The target was a 2'-5' RNA ligase from Chitinophaga: MSTAQLSLFGTDAIPAARSRCDYFILISPPQKIIAKVAAKKRSLNKTVPAGDENLRSIAHISLYRMLVPENDDLVLLKLRRALAHLYRFTVRLNGAELFMHGRSKVSLVLKIENPEPVRMIHAFIAREFRTSKSITPHLTIARNIPSRYAEKIRLQDFQLYDEFLCEKITVLKKTDGQEYFSVLLDIPLRQY

The starting design was a 64-residue minibinder: VRKLTLDEIFDYIAVLAEESGGIPEQELFDRIMRARGYSDDDEGAYENLELTLEELAAAYAKVQ

Co-folded model of the target and the binder:
Amino acid sequence: MSTAQLSLFGTDAIPAARSRCDYFILISPPQKIIAKVAAKKRSLNKTVPAGDENLRSIAHISLYRMLVPENDDLVLLKLRRALAHLYRFTVRLNGAELFMHGRSKVSLVLKIENPEPVRMIHAFIAREFRTSKSITPHLTIARNIPSRYAEKIRLQDFQLYDEFLCEKITVLKKTDGQEYFSVLLDIPLRQY
Amino acid sequence: VRKLTLDEIFDYIAVLAEESGGIPEQELFDRIMRARGYSDDDEGAYENLELTLEELAAAYAKVQ
């Protein structure tokens, strides 16, 4: 344990502030899936206080997220390189489940029957940014649900068995002072 | 005791990452979040994270 690290946490020196952008890389499902998930979000909200953020969130499958100094050109260069040889594929949604997050929160999610193409995209992106993070691919209906409500969620009511073609990867960006993400770019996947 | 914003947390992580041999800031953040019980899939680490400086220090101590 370093004594220099104790000085930092002892508040002797405040780190220099740095401006950062939130880059969020994801799979955007087609509008029909977005609409079905939005209906499930509204239905859940009648039973569980899932909050306005869950109602406003547009259905997606998260691939990678990072908070870094603003540099769209470098971020897009790395993402294009990561995705250059990856092909479009069908995503198969295979019902609902609850993900437990620690001891107090749960998420209601849609399972992905064929997760390996999604894991591959994530792995190539994570490698470009030199991180060892791994994911369990899923499509979130709602998160941050207090775990005391888990018994009130009838999973049968949230089942969705459907599929869609993943043709592109969406890059969202949020800068300081913005409340919402905006689309920076869609990066197409290869067509056979 | 004051909760740090996400930006403030990353300001501390930048210093710690440099002191840890230049590990990427995102990798150190992910390790700290795992020590706090967040799964790698939990978007809440970016949206609802509120740590005090003491909590950040404790989580960092676990990942050394």

Let's begin with the site. The binder's first two helices met the target around Arg18, Arg20 and Leu67, with the second also reaching Thr131 to Lys133. An acidic binder loop faced the target's Arg65 and Arg143, and the third helix rested on the target's Phe9. Every structure and outcome here was computed, so these are predictions of binding, not measurements. Each mutant was compared with the baseline, the best design up to that point.

## Position 47

The first swap was E47I. The binder's loop residue Glu47 had formed salt bridges with the target's Arg65 and Arg143. With isoleucine introduced, the predicted verdict was severe impairment. No reliable pose emerged, probably because a hydrocarbon side chain cannot pair with those positive charges.

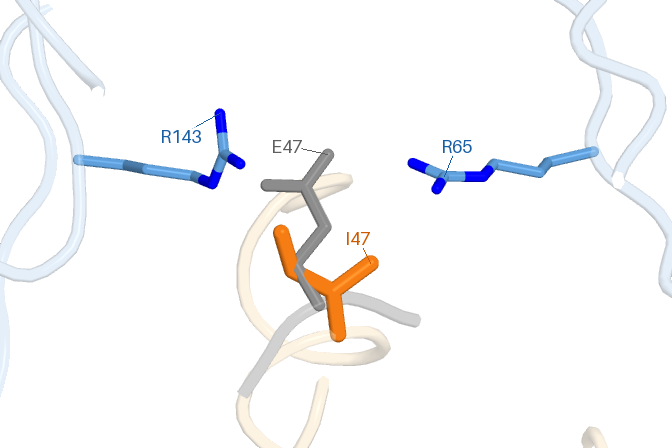
E47I overlaid on the baseline pose near target Arg65 and Arg143, with the old side chain gray, the new one orange and target residues blue. These views use one predicted model apiece and draw its polar contacts as dashes; the text goes by what most predictions agree on, which may be fewer bonds.

## Positions 25 and 56

Next came E25Q with L56R. The binder's Glu25 had paired with the target's Arg18 and Arg20, while Leu56 lay against target Phe9. Following these swaps, the modelled complex showed greatly impaired binding and could not be placed with confidence. Losing an acid or charging a greasy contact could each have been responsible.

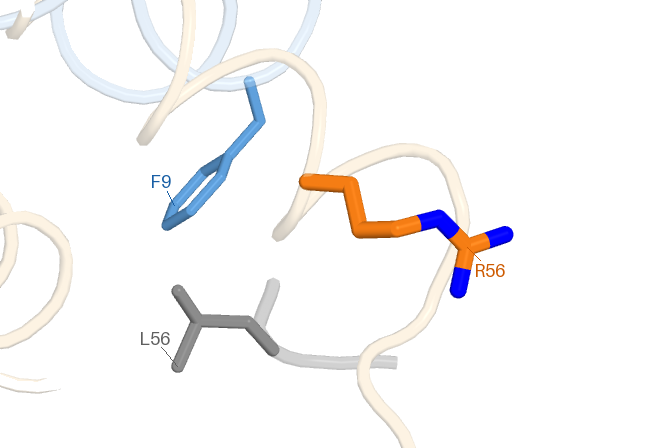
L56R overlaid on the baseline pose beside target Phe9.

## Positions 6 and 53

This mutant combined L6A and L53R. The binder's Leu6 had rested on target Leu67, and Leu53 on target Phe9. Versus the baseline, it was predicted to bind worse. Ala6 only grazed Leu67, and Arg53 merely brushed the target's Leu8 and nearby residues. Thinner hydrophobic packing was a plausible cause, though neither swap was tested alone.

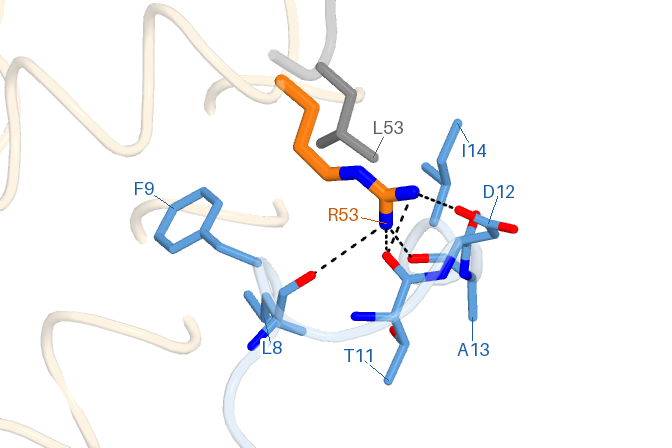
L53R among target Leu8, Phe9 and Thr11 to Ile14.

## Position 64

Q64Y replaced the binder's terminal glutamine, which had hydrogen-bonded to the target's Gln5. The calculation suggested essentially unchanged binding, and the baseline stayed. Tyr64 found no lasting contact, so that peripheral hydrogen bond seemed dispensable.

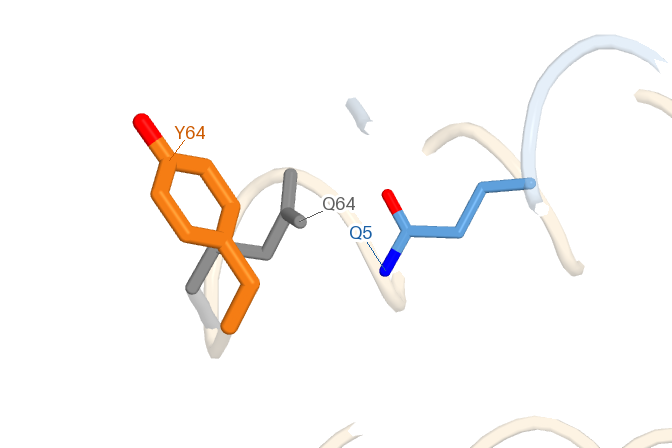
Q64Y and target Gln5.

## Positions 10 and 60

Here F10L came with Y60F. The binder's Phe10 had nestled against target Arg20 and Leu67, while Tyr60 touched target Phe9 and hydrogen-bonded to target Gln5. In the model, the pair left the binder about as sticky as before, and it was not kept. Leu10 retained the same partners, including a backbone hydrogen bond to Arg20, but Phe60 made no steady contact. Tyr60's contacts apparently mattered little here.

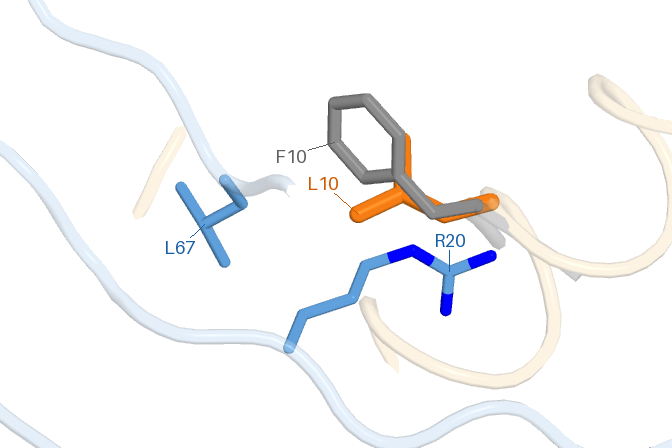
F10L between target Arg20 and Leu67.

## Position 37

G37P altered a binder loop glycine that had only skimmed the target's Gly102. For predicted binding, it was very harmful, leaving no trustworthy pose. So slight a contact did not explain this. Proline restricts the backbone, and it may have forbidden a turn that positioned the acidic loop.

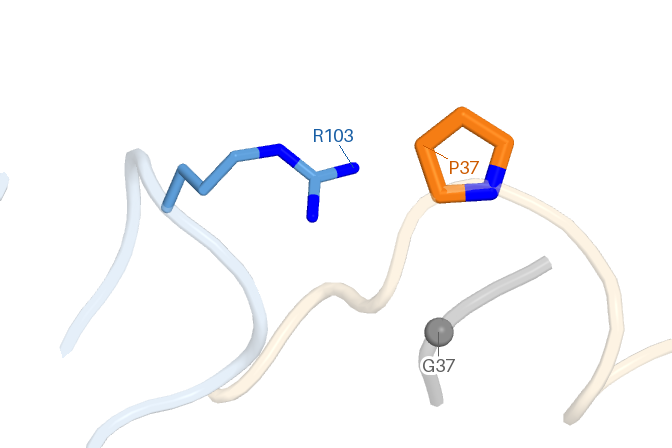
G37P overlaid on the baseline pose near target Arg103.

## Position 7

D7N changed an aspartate in the binder's first helix that had sat near a like charge, the target's Asp176. With asparagine introduced, the computed verdict was improvement, and this mutant became the baseline. Asn7 lay against target Arg20, bonded to it through the backbone, and hydrogen-bonded to the backbone of target Arg18. The neutral amide probably relieved the repulsion.

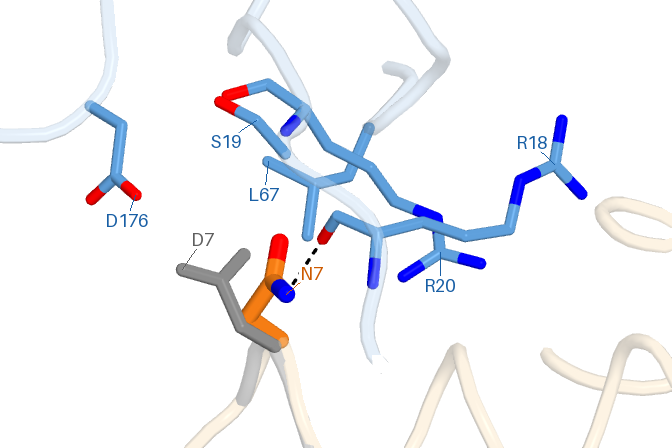
D7N with target Arg18, Arg20 and Asp176.

## Positions 27 and 60

Now consider E27R with Y60K. The binder's Glu27 had hydrogen-bonded to target Thr131 and Ser132, and Tyr60 had leaned on target Phe9. Following these swaps, the complex showed sharply impaired binding in the prediction. Arg27 only brushed the target's Arg130 and Thr131, and Lys60 held no steady contact. Because Tyr60's contacts had been lost harmlessly before, suspicion fell on the charge reversal at 27, though the lysine could also have hurt.

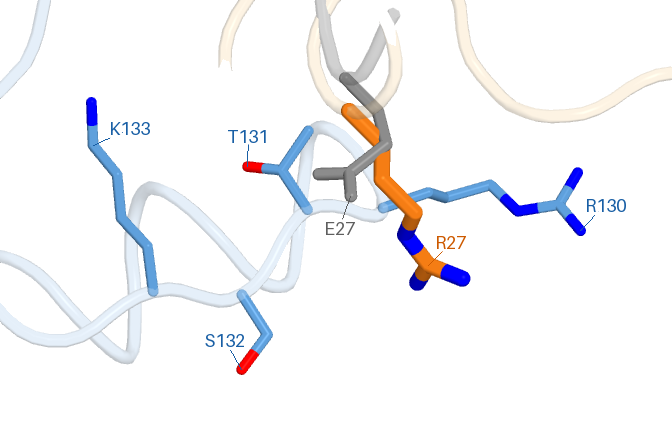
E27R beside target Arg130 to Lys133.

## Position 7 again

N7L replaced the binder's new asparagine, with its hydrogen bonds to target Arg18 and Arg20. Versus the baseline, the mutant was predicted to bind about equally well, so Asn7 stayed. Leu7 still lay against Arg20 but made none of those bonds. This suggested that the earlier gain came mainly from removing the negative charge.

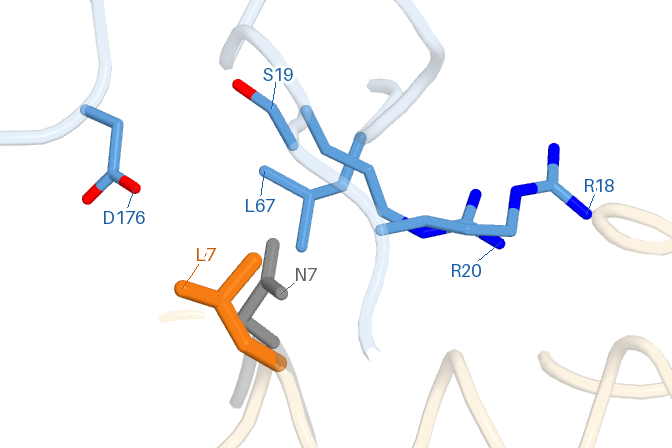
N7L with target Arg18, Arg20 and Asp176.

## Position 43

E43T shortened a binder loop glutamate that had touched the target's Phe24 and Arg143 and hydrogen-bonded to its His60. The calculation suggested poorer binding. Thr43 made only glancing contact with target Ser62 and Arg65. It probably lacked both the reach and the charge for this basic pocket.

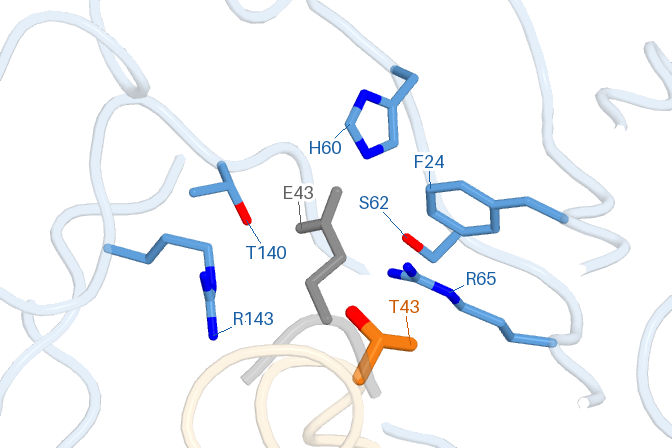
E43T among target Phe24, His60, Ser62, Arg65 and Arg143.

## Position 44

Next door, G44D replaced a binder glycine that had only grazed target Arg143. In the model, it rendered the binder stickier and was carried forward. Asp44 itself just brushed the target's His101 and Arg143, so its own contacts explained little. Nearby, the binder's Asp41 gained a hydrogen bond to target His138, and its Asp42 one to the backbone of target Arg65. The acid may have settled the loop or complemented the basic surface.

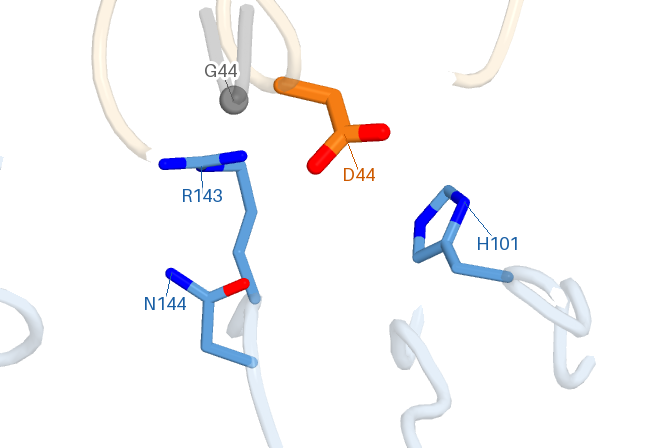
G44D near target His101, Arg143 and Asn144.

## Position 47 again

E47D shortened the binder glutamate that now paired with target Arg65 and rested against target Arg143. For predicted binding, this was inconsequential, and Glu47 remained. Asp47 kept the Arg65 salt bridge. Taken with the isoleucine mutant, that suggested charge mattered here more than length.

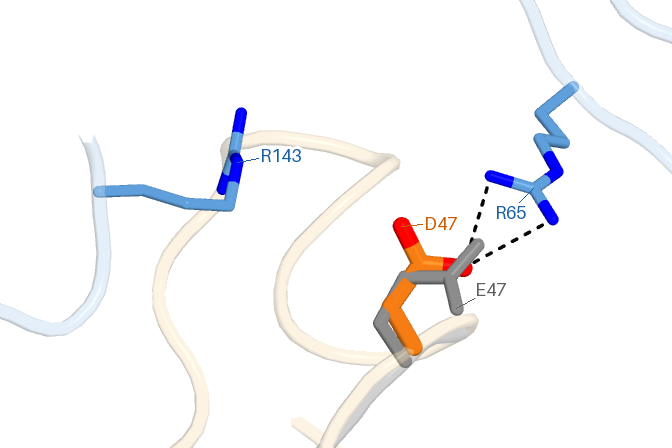
E47D with target Arg65 and Arg143.

## Positions 42 and 63

This mutant paired D42I with V63I. The binder's Asp42 had bonded to the backbone of target Arg65 and formed a salt bridge with target Lys133, while Val63 had no steady partner. With both swaps introduced, the predicted verdict was improvement, giving a new baseline. Ile42 settled against the target's strand from Ser62 to Arg65 and its Ile135, whereas Ile63 stayed out of contact. Hydrophobic burial at 42 was the likelier explanation, although no mutant separated the two.

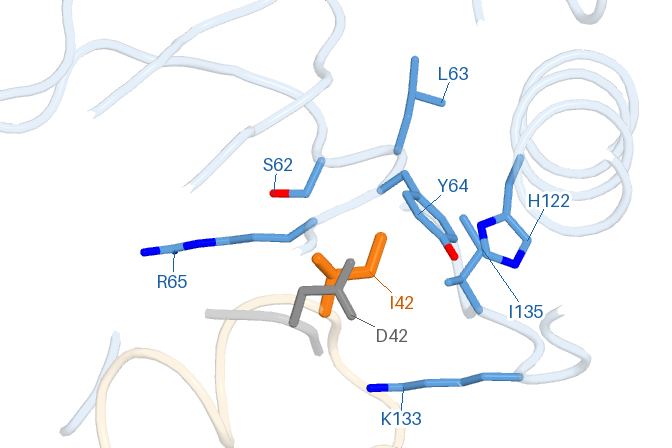
D42I against target Ser62 to Arg65, Lys133 and Ile135.

## Position 10 alone

F10L returned by itself, replacing the binder's ring against target Arg20 and Leu67. Following this swap, the modelled complex showed impaired binding. Leu10 kept the same partners, though the binder's Asp40 and Asp41 lost backbone bonds to target Lys133. The local contacts did not explain the drop. Since leucine had been tolerated alongside Y60F, its cost apparently depended on the surrounding design.

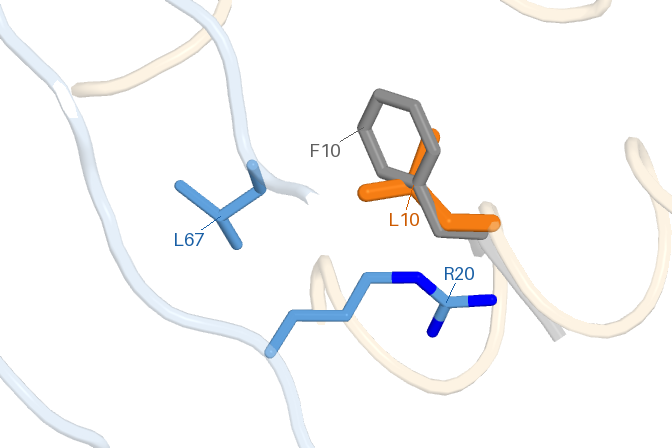
F10L between target Arg20 and Leu67.

## Positions 10 and 50

F10L was also combined with E50N. The binder's Phe10 had lain against target Arg20 and Leu67, and Glu50 had only skimmed target Arg103. Versus the baseline, the mutant was predicted to bind worse. Leu10 again kept its partners, and Asn50 had no steady contact. F10L alone had already lost ground, so E50N offered no evident rescue.

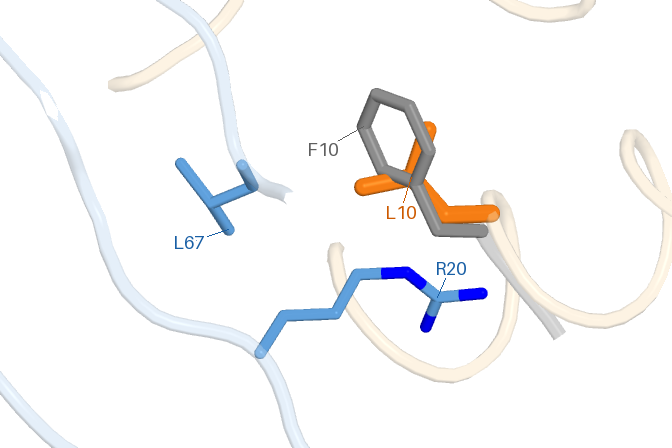
F10L with target Arg20 and Leu67.

## What the target wanted

The best design carried D7N, D42I, G44D and V63I, and was predicted to bind far better than the start: VRKLTLNEIFDYIAVLAEESGGIPEQELFDRIMRARGYSDDIEDAYENLELTLEELAAAYAKIQ

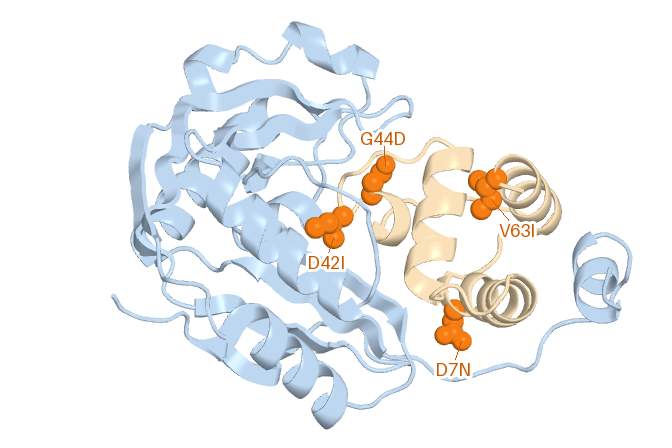
The whole final complex, with the target pale blue, the binder pale orange and side chains that differ from the start as orange spheres.

So what did the predictions favor? In the binder's loop, they favored acids facing the target's Arg65 and Arg143: glutamate at 43, either acid at 47, and aspartate over glycine at 44. Position 42 appeared to suit a hydrophobic side chain against the target's strand and Ile135. In the first helix, they favored a neutral residue at 7, near target Asp176, and phenylalanine as the safer choice at 10, against target Arg20 and Leu67.

Paired swaps gave weaker support for keeping the binder's Glu25, Glu27 and leucines at 6, 53 and 56, while position 64 seemed forgiving. The predictions argued against stripping the acid from 43 or 47, putting proline at 37 and, less certainly, adding positive charge at 27 or facing the target's Phe9.